# Reviewing a minibinder against biotin carboxyl carrier protein

The surface covered by the starting binder combined an exposed strand edge, the hydrophobic face of a neighbouring helix and a patch of strands and loops farther along the chain, with acidic residues scattered around them. It belonged to the biotin carboxyl carrier protein of acetyl-CoA carboxylase from Alphaproteobacteria. All structures and binding outcomes here were computer predictions, not measurements.

Target sequence: MSNPIDTKVISKLAEILDKTNLTELEYEDESCRISLSRNCGASVVPSFVQASAPVVQPAVVETKEEQDKDDNQMQNYENDPNAVKSPMVGVVYLSSDPTADTYVHVGDMVEAGTTVCLIEAMKTFNPVKAHKGGRVTKVLVEAGDPVEYGAPLIVIE

Starting binder, 65 residues: SAEFEARYFPVRLRARLELGGRTAVLARTFYAPRGASPDDRAMYFRMMEMTGRYIARRLRRRLAQ

Here is the predicted structure of the unmutated complex.
């Protein structure tokens, strides 16, 4: 393996595909795209479209996919008192570990103080607690999303 | 924020699940630290796994409807 492609990434993607029983799994970052399929095994075709000059539009890149997240919803909820806000800058986690279910789903009833997600900052996981009881009506973030101080995370009504 | 994007880079995962003749597709972006330290690498792989498992859970829920 003398290619610049990191074989650990390929191995990890194959592990994920196997553990989740997904049919296909595609990875893309600034420098490479990797596609794995269960039917043909690990088919790695290096696709260095822009290795030296990545298209820096991460917020815009995938707005047309079957995502549940709505960018307008997050902006609309910045001043909403029903929205649980991030207490810090960091990265969102929706579960305590990769094998656990998410803390909450749309439709769940929660109480004030219920942990709804984690924010990782400086390698420390900080639980975010519901500020009131009620029904979760929207989840505005996904696992791995970056958030700023005060970013709305979920809505409880 | 520009500070966050200076420290983290986006990764897009896209998956397809075919189950009982039905199929669904879902994509999600996660952010990983730009550093190459062992701790940064561990976070990168953990985020990748968490995102992959999340996508799989969502696809199964959709196909169960």
């Amino acid at each position: 393996m003398s290619n610049p492609i990191d074989t650990k990434v390929i191995s990890k993607l194959a592990e994920i595909l196997d553990k989740t029983n997904l049919t296909e799994l595609e990875y893309e970052d600034e420098s490479c795209r990797i596609s794995l399929s269960r039917n043909c095994g690990a088919s790695v075709v290096p696709s260095f479209v822009q290795a030296s000059a990545p298209v820096v539009q991460p917020a815009v890149v995938e707005t047309k996919e079957e995502q549940d997240k709505d960018d307008n919803q997050m902006q609309n909820y910045e001043n909403d008192p029903n929205a649980v806000k991030s207490p810090m800058v960091g990265v969102v986690y929706l579960s305590s570990d990769p094998t656990a279910d998410t803390y909450v789903h749309v439709g769940d009833m929660v109480e004030a103080g219920t942990t709804v997600c984690l924010i990782e900052a400086m390698k420390t996981f900080n639980p975010v607690k519901a500020h009131k009881g009620g029904r979760v009506t929207k989840v505005l973030v996904e696992a791995g999303d970056p958030v700023e101080y005060g970013a709305p995370l979920i809505v409880i009504e | 924020s520009a500070e966050f994007e200076a420290r983290y880079f986006p990764v897009r995962l896209r998956a397809r699940l075919e189950l009982g003749g039905r199929t669904a597709v879902l994509a999600r972006t996660f952010y990983a630290p730009r550093g190459a330290s062992p701790d940064d690498r561990a976070m990168y792989f953990r985020m990748m796994e968490m995102t992959g498992r999340y996508i799989a859970r969502r696809l199964r829920r959709r196909l169960a409807q």

The binder's first strand paired with the target's backbone between Thr23 and Glu28, while its second helix laid Tyr44, Phe45 and Met48 against the target helix. This design was the initial reference, the best design so far, from which each mutant was made. Substitutions were carried forward only when a mutant became the reference.

## 1. Glu5 to Arg, Phe9 to Arg, Val11 to Ile

When assessed, this mutant was predicted to perform like the reference. Binder position 9 exchanged packing against target Asp29 for a salt bridge, Ile11 rested on target Tyr27 as valine had, and position 5 stayed off the interface. Contacts lost elsewhere, including salt bridges to target Glu65, may have offset the new charge pair.

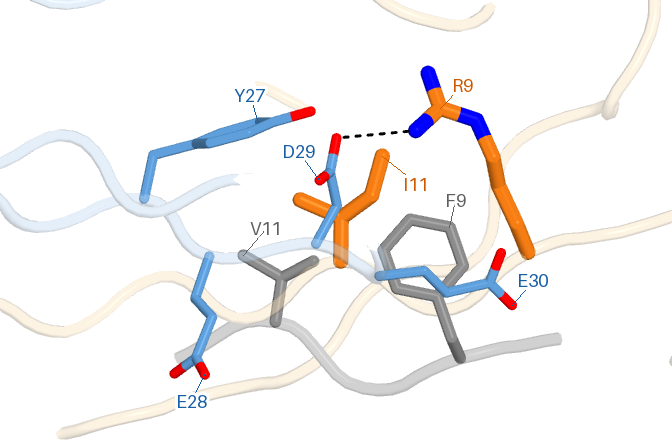
Binder Val11 to Ile and Phe9 to Arg beside target Tyr27 and Asp29, with old side chains gray, new ones orange and target residues blue. Only one of the repeated predictions is pictured each time, with dashes for its possible hydrogen bonds; the description keeps to bonds found in a majority of the models.

## 2. Pro10 to Glu, Arg41 to Glu

With these substitutions in place, the modelled binder appeared to match the reference. Reversing the charge at binder position 41 moved its salt bridge from target Asp6 to Lys8, suggesting that either charge could find a partner there. Binder position 10 only grazed the target in both forms.

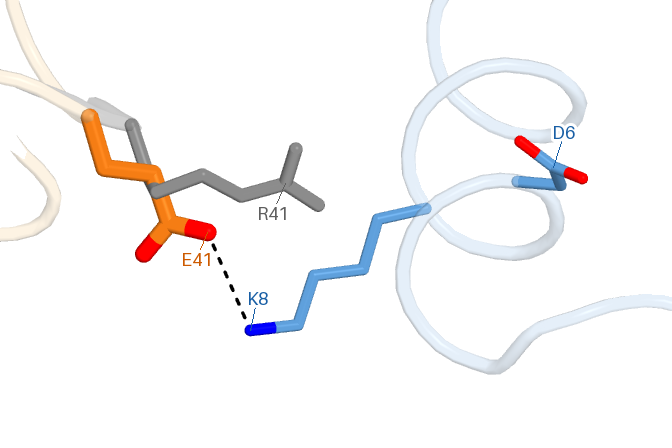
Binder Arg41 to Glu with target Asp6 and Lys8.

## 3. Asp39 to Glu, Tyr44 to Phe, Tyr54 to Phe

Under these changes, the predicted interface became neither stronger nor weaker. Binder Phe44 lost the hydrogen bond to target Tyr27 but still lay against it and Val9, so the ring probably mattered more than the hydroxyl. Binder Glu39 loosened the contact with target Lys123, while binder Phe54 gained one with target Glu142.

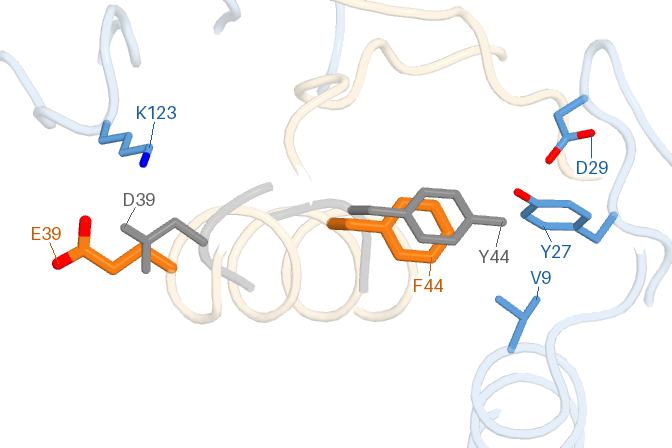
Binder Tyr44 to Phe and Asp39 to Glu with target Val9, Tyr27 and Lys123.

## 4. Phe9 to Arg, Thr23 to Ser, Met43 to Phe

The computed change in binding was an increase, and this mutant became the reference. Binder Met43 had touched target Val91 and Glu120. Phenylalanine instead settled against Val89, Gly90, Ala121 and Met122, a largely nonpolar target patch suited to a broad ring, and the binder shifted position. Binder Arg9 again paired with target Asp29, and binder Ser23 merely brushed target Glu62. Phe43 seemed the likeliest contributor, although it was not tested alone.

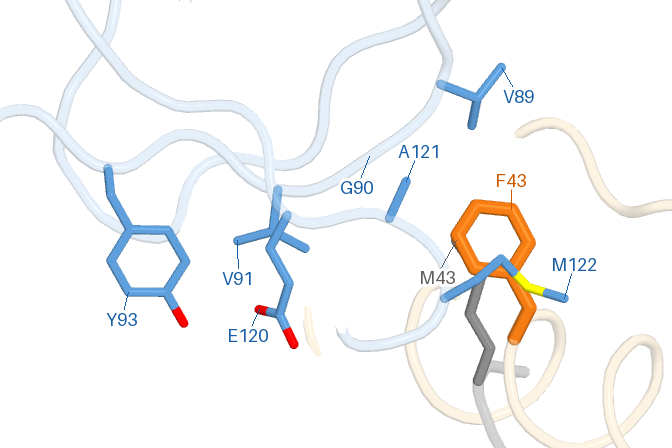
Binder Met43 to Phe among target Val89, Gly90, Val91, Glu120, Ala121 and Met122.

## 5. Phe4 to Ile, Arg28 to Met

For this pair, the model expected binding to fall. The binder's smaller Ile4 kept target Tyr149 but no longer reached Val89. Binder Met28 lay against target Pro146, whereas arginine had hydrogen-bonded to that residue's backbone and formed a salt bridge with target Asp71. Either the reduced packing or the lost polar contacts could have been responsible.

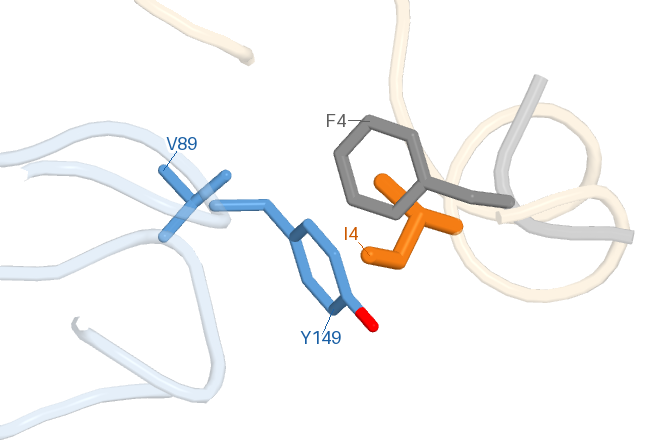
Binder Phe4 to Ile with target Val89 and Tyr149.

## 6. Pro10 to Lys, Arg60 to Lys

Assessment of the two lysines put predicted binding about level with the reference. Binder Lys60 preserved arginine's hydrogen bond to the backbone of target Thr20, as another long donor could. Binder position 10 remained peripheral, and its neighbour Arg9 lost the salt bridge to target Asp29 without evident cost.

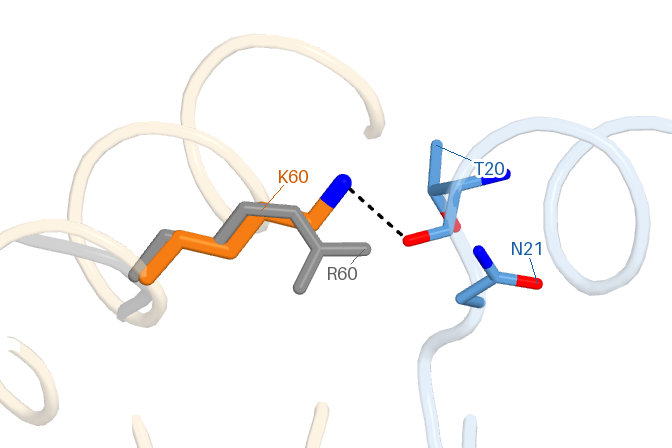
Binder Arg60 to Lys beside target Thr20 and Asn21.

## 7. Met50 to Trp, Tyr54 to Gly

With both in place, the binder appeared to underperform the reference in the model. Binder position 50 left target Val91 and spread over Tyr93, Ser95 through Pro98, and Ala143 as the binder moved. Binder Gly54 gave up tyrosine's packing against target Asp145 and Pro146, and may also have destabilized the helix. Tryptophan's wider reach either failed to compensate or itself disturbed the fit.

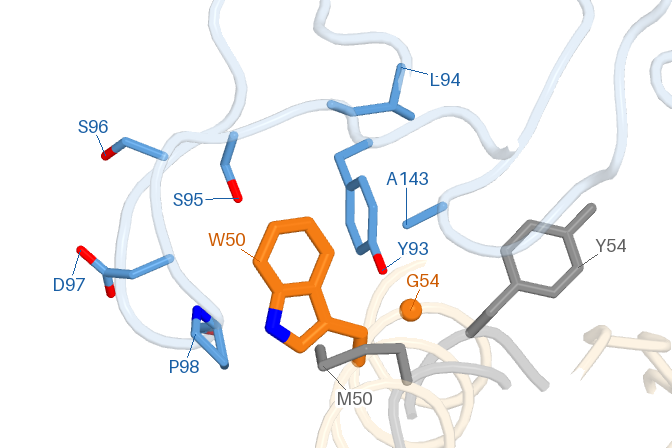
Binder Met50 to Trp and Tyr54 to Gly with target Tyr93 through Pro98 and Ala143.

## 8. Phe43 to Leu, Arg53 to Phe, Arg62 to Lys

Under these substitutions, the interface was predicted to weaken. Binder Leu43 left the ring's patch for target Glu120 and Phe125, and the binder shifted, suggesting that hydrophobicity alone was insufficient there. Binder Phe53 gained packing around target Thr20 and Pro98, where arginine had made little contact, but binder Lys62 lost the salt bridge to target Asp68.

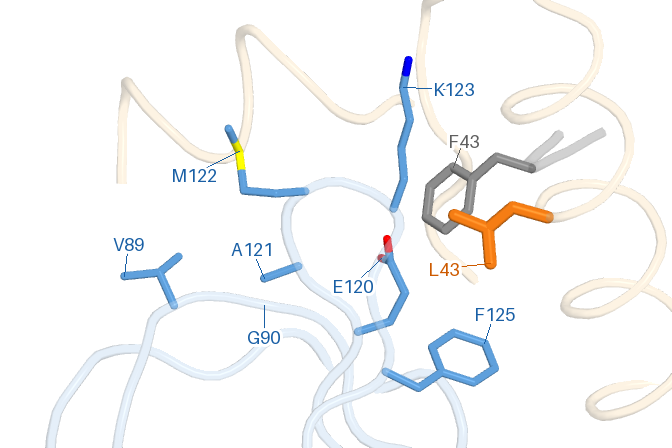
Binder Phe43 to Leu with target Val89, Glu120, Met122 and Phe125.

## 9. Arg16 to Trp, Arg53 to Ala

The predicted effect on binding was a decrease. Binder Trp16 kept the strand pairing and lay across target Glu24 and Glu26, but could not replace arginine's salt bridge to Glu24. Binder Ala53 picked up target Pro98. As the binder moved, its Phe43 lost much of its patch, so the cost may have extended beyond the substituted sites.

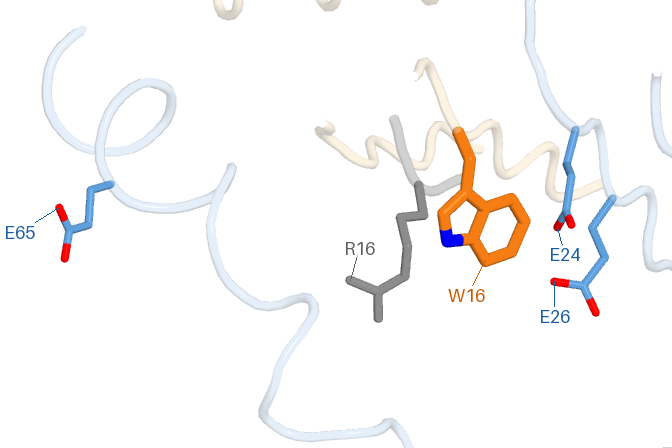
Binder Arg16 to Trp with target Glu24, Glu26 and Glu65.

## 10. Arg22 to Asn, Phe43 to Val

For these changes, the model expected binding to drop. Binder position 22 had no lasting contact in either form. Binder Val43, like leucine before it, moved to target Glu120 and Phe125 in a shifted complex. This repetition supported the inference that smaller aliphatic side chains could not hold the ring's patch.

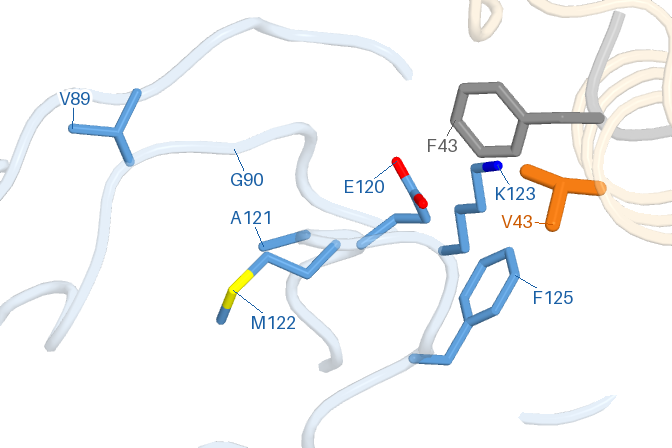
Binder Phe43 to Val with target Val89, Glu120, Met122 and Phe125.

## 11. Glu18 to Leu, Tyr44 to Ile, Arg58 to His

On assessment, this mutant was predicted to underperform the reference. Binder Leu18 retained the packing and backbone hydrogen bond with target Thr23. Binder Ile44, unlike the earlier phenylalanine, lost hold of target Val9 and Tyr27, and binder His58 lost arginine's salt bridges to target Asp68 and Asp70. The binder also shifted, and these possible costs could not be separated.

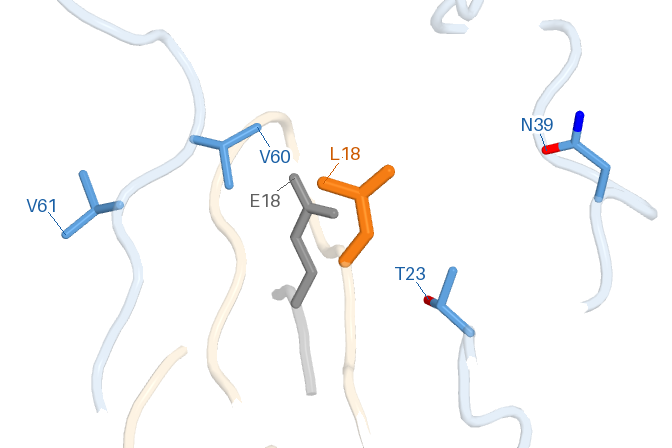
Binder Glu18 to Leu with target Thr23, Asn39, Val60 and Val61.

## 12. Arg16 to Asn, Leu17 to Thr, Leu26 to His

With these three in place, predicted binding fell far below the reference. Binder Asn16 kept the backbone pairing but lost the salt bridge to target Glu24. The binder's Leu17 and Leu26 had rested on target Leu22 and Asp68 respectively, whereas their polar replacements only skimmed the surface, and the binder moved. Losing charge pairing and packing together may explain the size of the drop.

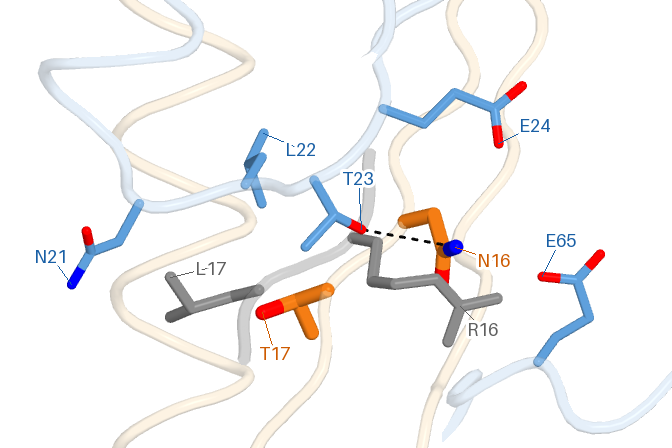
Binder Arg16 to Asn and Leu17 to Thr along target Asn21 through Glu24.

## 13. Ala15 to Thr, Arg58 to Ala

Under this pair, the modelled interface became weaker. Binder Thr15 added target Leu25 to alanine's contact with Leu22, but brought a hydroxyl into nonpolar surroundings. Binder Ala58 had neither the reach nor the charge to engage target Asp68 and Asp70. The binder shifted, and either substitution could have contributed.

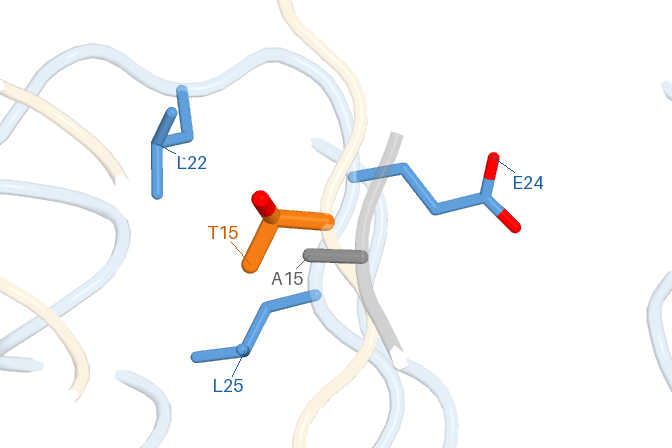
Binder Ala15 to Thr with target Leu22, Glu24 and Leu25.

## 14. Arg22 to Glu, Arg58 to Ile

Computed binding registered a decrease. Binder position 22 still had no steady partner, while Ile58 lost the salt bridges to target Asp68 and Asp70. Every mutant lacking binder Arg58 had now fared worse, which pointed to those bridges, though adding glutamate against an acidic target may also have hurt.

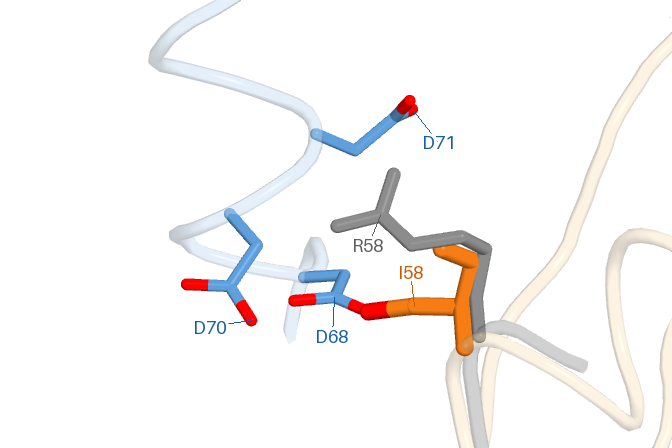
Binder Arg58 to Ile with target Asp68, Asp70 and Asp71.

## 15. Val11 to Ile, Ala36 to Asp

For these substitutions, the model expected binding to rise, and the mutant became the reference. Binder Ile11 lay against target Tyr27 just as valine had, and binder loop position 36 stayed clear of the target. The contacts did not explain the gain, and Ile11 had earlier appeared in a neutral mutant.

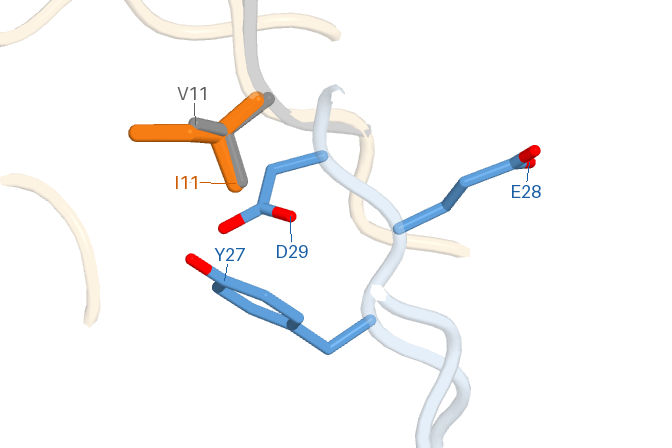
Binder Val11 to Ile beside target Tyr27, Glu28 and Asp29.

## 16. Glu49 to Asp, Met50 to Arg

Once assessed, this mutant was predicted to bind far worse than the reference. Binder Asp49 kept the salt bridge to target Lys12 and added another to Lys19. Binder Arg50 abandoned methionine's place on target Val91 and Gly144 for Tyr93 and Pro98. The binder also lost Arg46's hydrogen bond to target Tyr93 and Arg57's bridges to target Glu142 and Asp145. A charge probably suited methionine's site poorly, and aspartate may have weakened the helix.

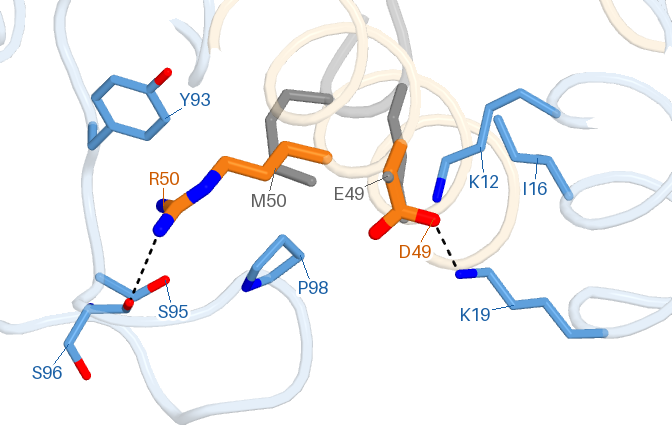
Binder Met50 to Arg and Glu49 to Asp with target Lys12, Lys19, Tyr93 and Pro98.

## 17. Leu19 to Gln, Asp40 to Thr

With this pair in place, the modelled binder appeared to outbind the reference, and both substitutions were kept. Binder position 19 remained off the interface, and position 40 only brushed target Met122 before and after, so the local contacts offered no explanation. Elsewhere, binder Tyr8 reached target Val89 and binder Arg58 paired with target Asp71, hinting at an indirect effect.

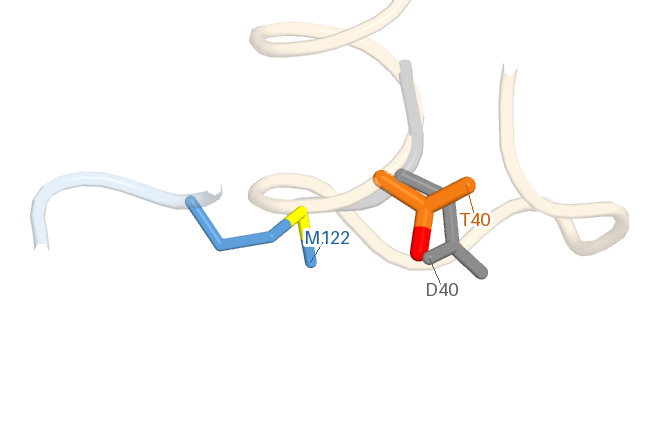
Binder Asp40 to Thr beside target Met122.

## The resulting design and the target's preferences

Mutant 17 was the best design overall, with a confidently modelled interface and far better predicted binding than the start. It carried Phe9 to Arg, Val11 to Ile, Leu19 to Gln, Thr23 to Ser, Ala36 to Asp, Asp40 to Thr and Met43 to Phe.

Final sequence: SAEFEARYRPIRLRARLEQGGRSAVLARTFYAPRGDSPDTRAFYFRMMEMTGRYIARRLRRRLAQ

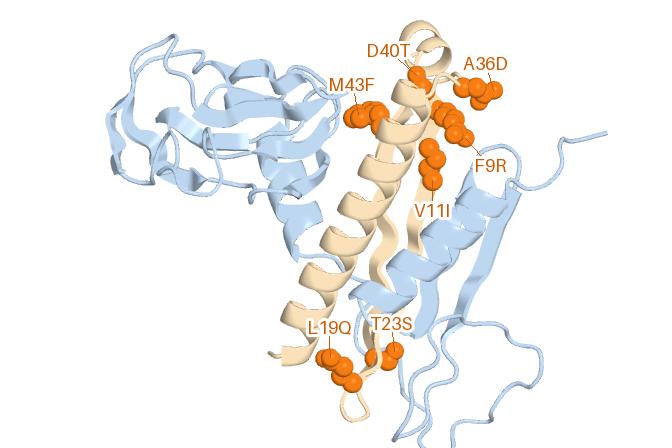
The whole final complex, with the target pale blue, the binder pale orange and side chains that differ from the start as orange spheres.

Because substitutions always came in groups, preferences at single positions remained inferences. The predictions favored a binder strand paired with the target's edge and supported by its side chains: small Ala15 and hydrophobic Leu17 against target Leu22, and positive Arg16 opposite target Glu24. On the binder's second helix, they favored phenylalanine at 43 for the target patch around Val89 and Met122, an aromatic ring at 44 against target Val9 and Tyr27, methionine at 50 on target Val91, and arginine at 58 facing target Asp68, Asp70 and Asp71.

Binder positions 10, 41 and 60 tolerated the charged replacements tried. The predictions disfavored aliphatic replacements for the rings at binder positions 4, 43 and 44, bulk or charge at 50, glycine at 54, polar residues at 15, 17 and 26, and removal of the arginines at 16, 28 and 58, even when the mutant gained contacts elsewhere.